# Substitutions in a minibinder against a Spiroplasma PTS EIIB domain

The binder covers a surface of the Spiroplasma PTS EIIB type-3 domain-containing protein that is made of a small loop rich in backbone hydrogen-bond donors, a neighboring polar and aromatic stretch, and a partly hydrophobic helical patch. It is a 73-residue helical minibinder that meets this surface mainly with helices 2 and 4. No design here has been made or assayed, so all structures and binding effects are predictions.

Target sequence: MKKICLVCSAGISTKTIVEKINNVLVQDNKEWKFEAVTVNNLNINDYDIVLLTPQVEYLKNKIIGMLPENKDIKVEVLPSNLYVKNDANSIIDFTANI

Starting binder: SRLDELLEEYREGVREGESQKYADILIDAIMASDDKEERDRYARILLEELREEQKRNGGREHFIRVLEAFLSQ

On the target, the loop runs from S9 to S13, the neighboring stretch from P54 to Y58, and the helical patch includes S80, Y83 and V84. At the outset, binder D24 and D28 hydrogen-bond to the loop's serines and to target Q55, while binder M31, V66, A69 and F70 lie over the patch. Each step alters the parent, meaning the best design so far, and is compared with it. All substitutions are in the binder.

## Step 1: I25->V and A69->P

Engineered into the parent, I25->V and A69->P are predicted to loosen binding. In the parent, I25 on helix 2 rests against target A10, and A69 on helix 4 against target S80 and V84. The variant cannot be placed reliably, so its contacts are unknown. Proline lacks the backbone NH that a helix needs and may distort helix 4, but the shorter valine could also contribute. The parent stays.

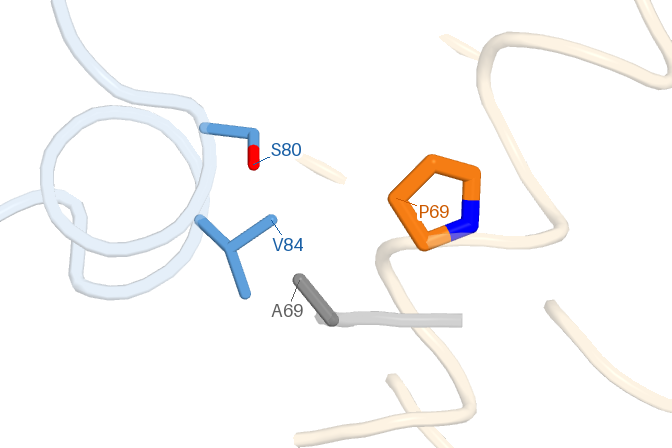
A69->P beside target S80 and V84, with the old side chain gray, the new one orange and target residues blue. Dashes in these pictures mark polar contacts in a single prediction; the description keeps to bonds found in a majority of the models.

## Step 2: Q20->H

The Q20->H variant, built from the parent, is predicted to be neither stronger nor weaker. Q20 on helix 2 leans on target Y58. Histidine is also polar and could plausibly lie against that ring, but the modelled arrangement is too uncertain to show whether it does. Q20 is retained.

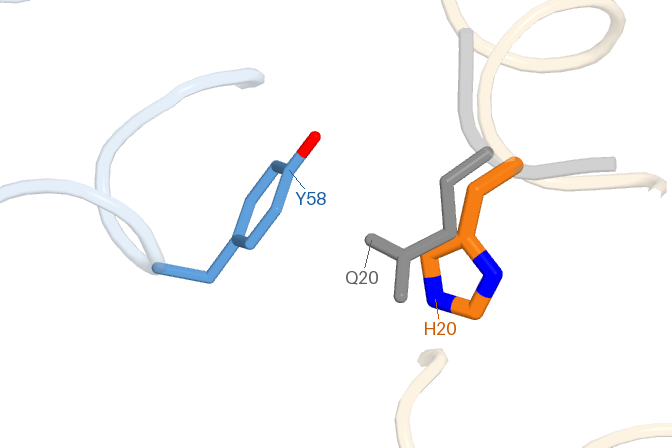
Q20->H next to target Y58.

## Step 3: D24->N and A69->R

Judged against the parent, D24->N with A69->R confers diminished predicted binding. D24 on helix 2 hydrogen-bonds to target S9 and Q55, and asparagine keeps its shape while removing its charge. Arginine puts a long, charged chain where A69 meets target S80 and V84. Crowding there is possible, but with no dependable pose and both changes made together, the cause stays open. Neither is kept.

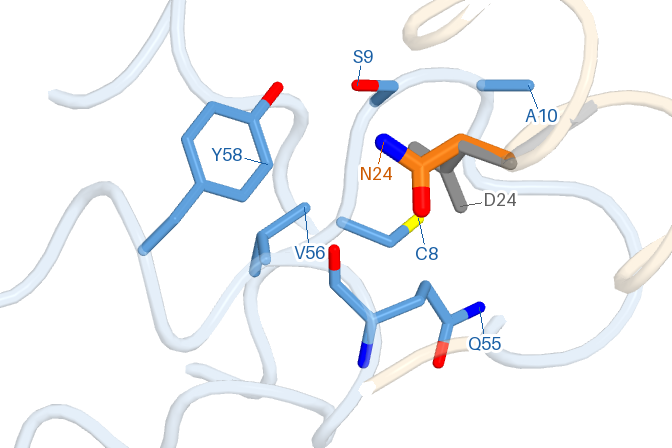
D24->N, with the variant laid onto the parent's pose, near target S9, A10, Q55 and Y58.

## Step 4: F63->L and R65->M

On this prediction, F63->L with R65->M would make binding weaker. Both sit on helix 4, where F63 lies against target Q55 and R65 forms a salt bridge with target E57. Leucine offers less surface than phenylalanine, and methionine cannot pair with a charge. Either could matter, and the variant's placement is too doubtful to say more. The parent is unchanged.

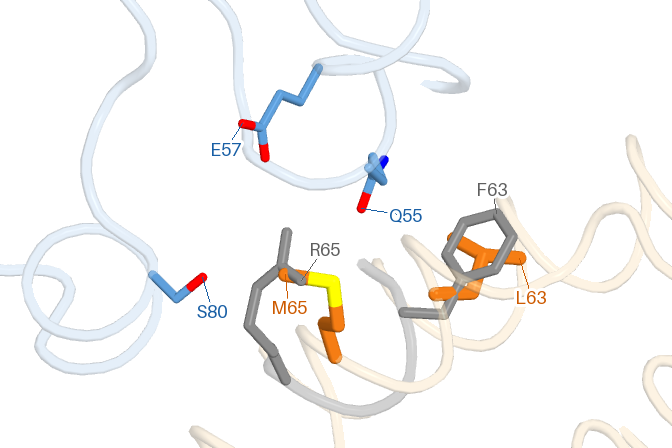
F63->L and R65->M with target Q55, E57 and S80.

## Step 5: D28->N and F70->Q

Per the model, D28->N with F70->Q probably leaves recognition of the target intact. D28 on helix 2 hydrogen-bonds to target S13, Q55 and Y83, and F70 on helix 4 touches target V84. Asparagine can still form hydrogen bonds, while glutamine gives up a hydrophobic ring. No trustworthy pose emerges, and the effects could offset each other, so neither position is shown to be unimportant. The pair is set aside.

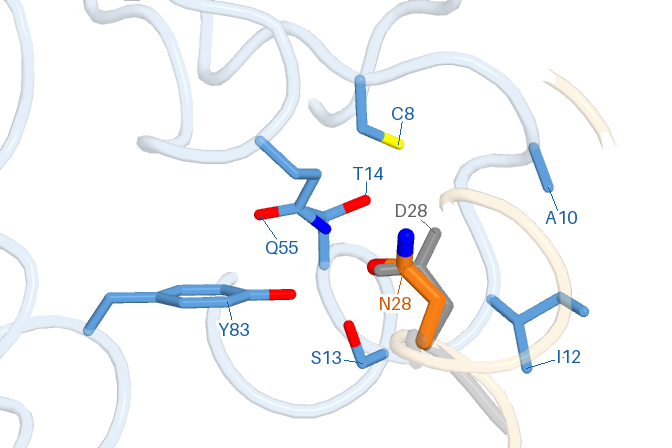
D28->N, with the variant overlaid on the parent's pose, among target A10, I12, S13, Q55 and Y83.

## Step 6: I27->N and H62->Y

Carrying I27->N and H62->Y, the modelled complex appears less stable than the parent's. I27 on helix 2 only grazes target Q55, while H62 on helix 4 sits against target Q55 and Y58. Asparagine removes hydrophobic bulk and favors helices poorly, and tyrosine needs more room than histidine. These are possible explanations only, since the variant's position on the target is unresolved. Both are dropped.

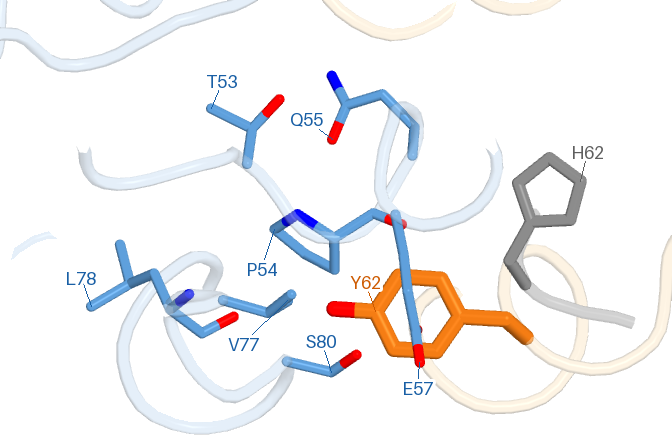
H62->Y, with the variant superposed on the parent's pose, near target P54, Q55, E57 and S80.

## Step 7: D24->A

Introduced into the parent, D24->A is predicted to tighten binding greatly. The hydrogen bonds from D24 to target S9 and Q55 disappear, and alanine simply rests against Q55. Nearby, binder I27 settles onto target Q55 and binder D28 gains a hydrogen bond to the backbone of target A10. Binder M31 loses contact with target V84, and binder H62 with target Q55.

A likely reading is that the aspartate costs more in lost hydration and crowding than its hydrogen bonds repay. Alanine is small and helix-favoring, and may let D28 seat better in the loop. The asparagine of step 3 keeps the bulk, although A69->R clouds that comparison. The D24->A design becomes the parent.

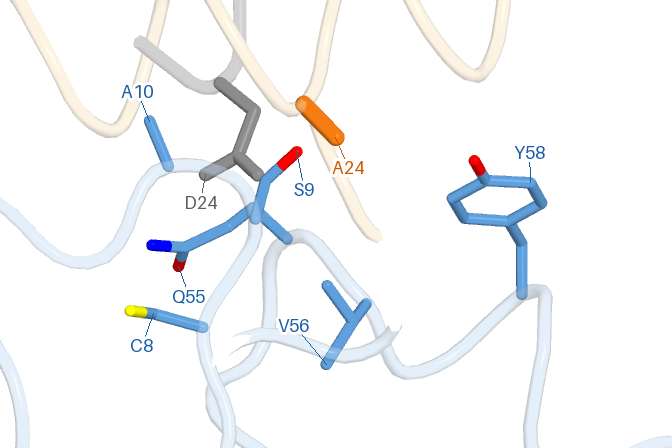
D24->A beside target S9, A10, Q55 and Y58.

## Step 8: R2->N and A69->G

Built from the new parent, the variant with R2->N and A69->G is predicted to be much the weaker binder. Position 2 on helix 1 has no persistent target contact with either residue. At 69, glycine leaves target S80 and only brushes V84, and binder H62 also comes away from target Y58. Losing a methyl group and making helix 4 more flexible is the likelier cause, although an effect of R2->N on the fold is not excluded. Neither is carried forward.

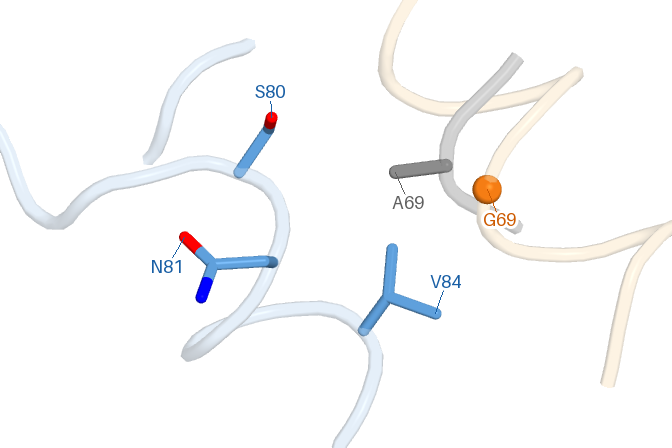
A69->G facing target S80, N81 and V84.

## Step 9: R65->A and A69->G

Relative to the parent, R65->A with A69->G confers sharply diminished predicted binding. Alanine cannot make the salt bridge from R65 to target E57, and glycine removes the side chain facing target S80 and V84. The variant has no reliable docking geometry. A69->G is common to this large loss and the previous one, which points toward the glycine without isolating it. The parent stands.

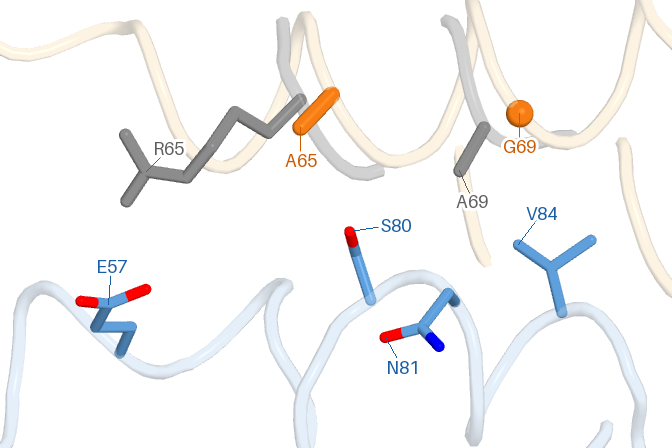
A69->G and R65->A with target E57, S80, N81 and V84.

## Step 10: M31->L

By this prediction, M31->L would weaken binding. Both residues contact target Y83 from helix 2, so the contacts do not explain the loss. Flexible, unbranched methionine may fit the tyrosine ring better than leucine does. M31 stays.

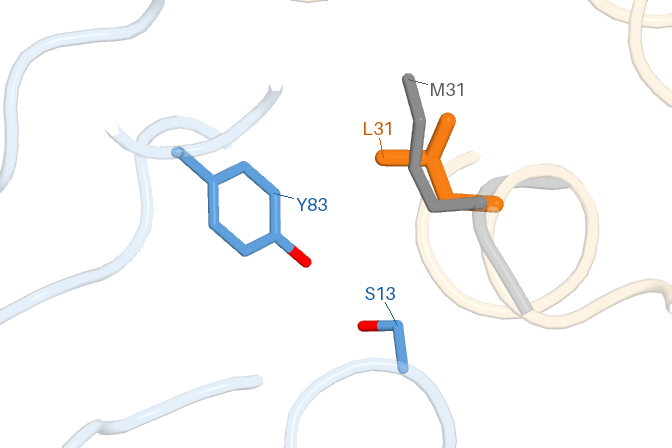
M31->L near target S13 and Y83.

## Step 11: A69->E

According to the model, A69->E probably impairs recognition of the target. Glutamate keeps the contacts with target S80 and V84 and also reaches target N81, while binder D28 picks up target I12. The carboxylate finds no salt bridge or hydrogen bond, however, and may pay to shed water beside the valine. Every replacement of A69 so far accompanies a predicted loss, consistent with a site suited to a small, nonpolar helix former. A69 is retained.

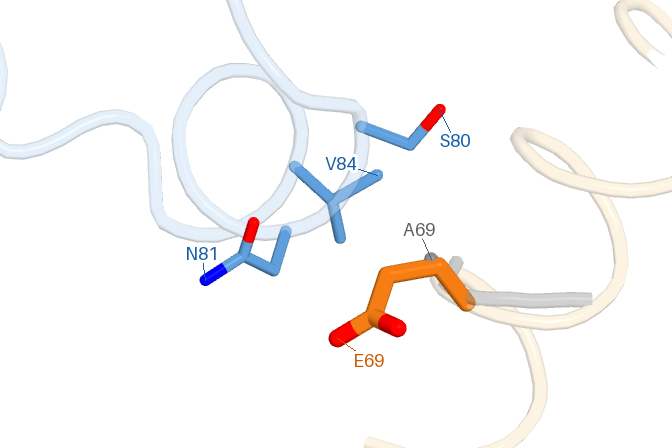
A69->E against target S80, N81 and V84.

## Step 12: A32->V and R65->K

With A32->V and R65->K, the computed complex appears less stable than the parent's. A32 on helix 2 touches target I12 and S13, whereas valine keeps only S13. Lysine preserves the positive charge at 65 but loses the salt bridge to target E57 and just skims target S80.

Binder D28 also shifts toward target S9, bonding to its backbone and giving up hydrogen bonds to the backbone of target I12 and S13 and to the S13 side chain. The branched valine may push helix 2 out of place, but the lost salt bridge could also account for the result. Neither substitution is kept.

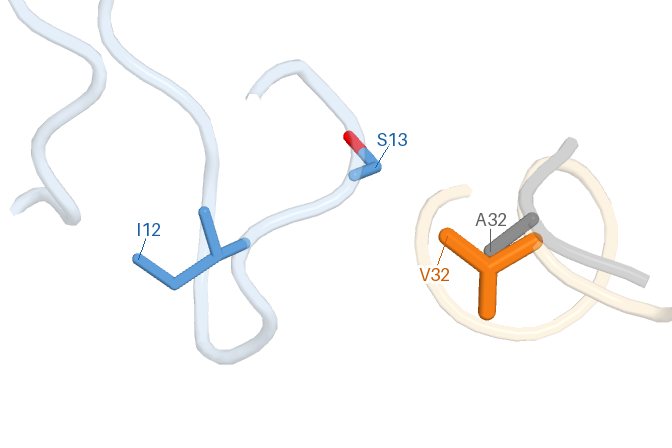
A32->V beside target I12 and S13.

## Step 13: D28->E and F63->Q

Engineered into the parent, D28->E and F63->Q tighten predicted binding. In the parent, D28 hydrogen-bonds to the target backbone from A10 to S13 and to the S13 side chain. The longer glutamate instead bonds to the backbone of target S9, A10 and G11 and to Q55, and lies against S9, I12 and Q55. Backbone NH groups in such a loop are natural partners for a carboxylate.

At 63, phenylalanine rests on target Q55 and Y58. Glutamine gives up Y58 but adds a hydrogen bond to the Q55 backbone. Elsewhere, the backbone of binder K21 bonds to target Y58, binder I25 meets target A10, and binder M31 regains target V84. The gain belongs to the pair, and both enter the parent.

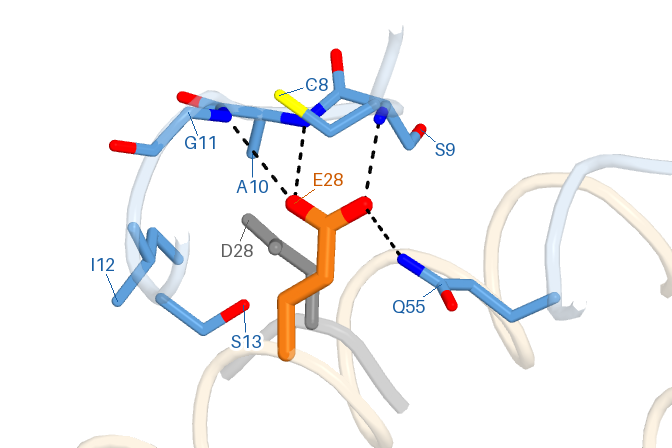
D28->E at the target loop from S9 to S13, with target C8 and Q55.

## Step 14: M31->N and A32->T

Made from this parent, the variant with M31->N and A32->T is expected to bind far more weakly. M31 covers target Y83 and V84, while A32 lies at the edge of contact with target I12 and S13. Asparagine is short and polar for that hydrophobic patch, threonine adds a branch beside the loop, and both favor helices less than the residues they replace. The model offers no credible pose to distinguish these explanations. The parent stays.

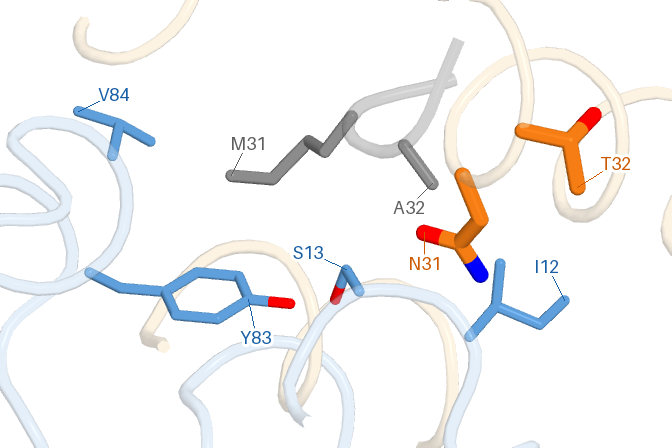
M31->N and A32->T, with the variant laid onto the parent's pose, near target I12, S13, Y83 and V84.

## Step 15: E68->R

Compared with the parent, E68->R confers essentially no change in predicted binding. Neither residue makes lasting contact with the target from this helix 4 position, which probably explains why reversing the charge is tolerated. E68 remains.

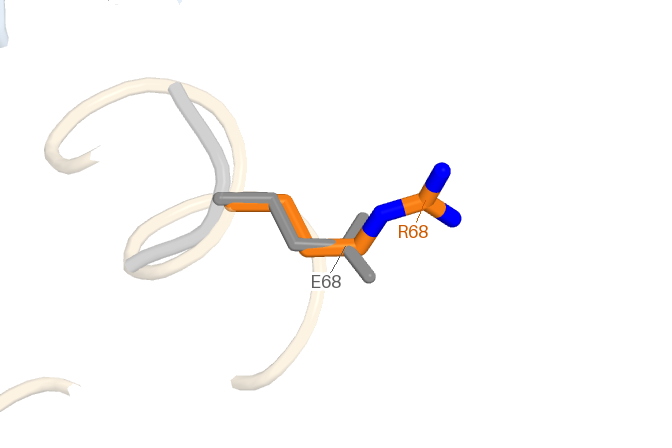
E68->R, with no target residue close enough to be drawn.

## Step 16: E28->I

On this prediction, E28->I would make binding much weaker. The isoleucine side chain cannot replace the hydrogen bonds from E28 to the target's loop backbone and Q55. The binder adopts a different pose, with I28 only lightly touching target S80 and V84. This single substitution suggests that a hydrogen-bond acceptor at 28 anchors the binder, which also fits the aspartate and asparagine seen earlier. E28 is kept.

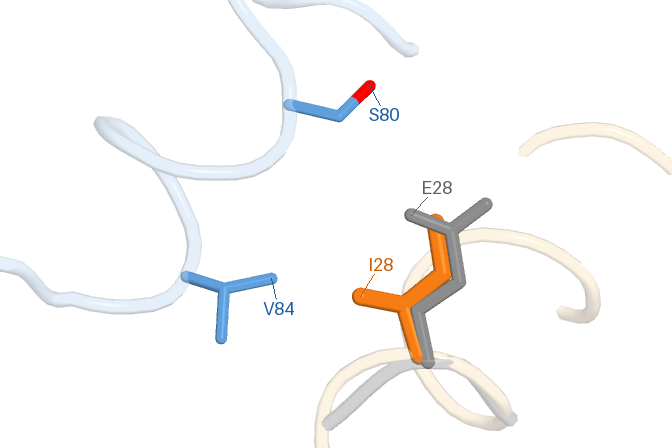
E28->I, with the old binder laid onto the new pose, near target S80 and V84.

## Step 17: F70->I

Per the model, F70->I probably enhances recognition of the target. F70 makes only glancing contact with target V84 in this parent, whereas isoleucine packs against it. Binder Q73, just past helix 4, also gains a hydrogen bond to the V84 backbone. The compact aliphatic chain may let the end of the helix sit closer than the ring allows. The substitution is carried forward.

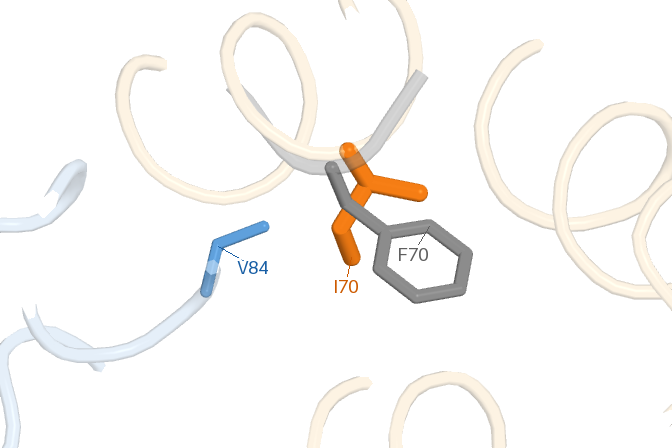
F70->I next to target V84.

## The resulting design

The best design carries D24->A, D28->E, F63->Q and F70->I. It is predicted to bind far better than the starting binder, and its interface is modelled with confidence.

Final binder: SRLDELLEEYREGVREGESQKYAAILIEAIMASDDKEERDRYARILLEELREEQKRNGGREHQIRVLEAILSQ

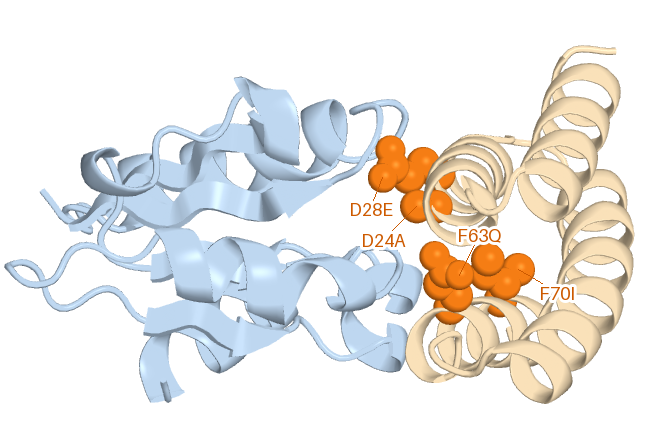
The whole final complex, with the target pale blue, the binder pale orange and the side chains that differ from the start as orange spheres.

## What this target wants

The predictions favor a hydrogen-bond acceptor at binder position 28, best represented here by a glutamate bonded to the backbone of target S9, A10 and G11. Around target Q55, they favor a small alanine at 24, hydrophobic I27, and a glutamine at 63 that reaches the backbone, although Q63 is tested only together with E28. Binder Q20 and I25 flank this region at target Y58 and A10.

Over target Y83 and V84, the models favor well-fitted nonpolar side chains: methionine at 31, alanine at 69 and isoleucine at 70, alongside the unvaried V66 and the backbone hydrogen bond from Q73. Binder H62 hydrogen-bonds to target E57 in the final model. The earlier salt bridge from binder R65 is not among the final contacts, and its value is never isolated.

The predictions argue against aspartate at 24, isoleucine at 28, leucine at 31 and glutamate at 69. On the weaker evidence of paired substitutions, they also disfavor glycine, proline or arginine at 69, asparagine at 31 and branched residues at 32. Throughout, they favor a side chain that suits its partner over one that merely touches more of the target.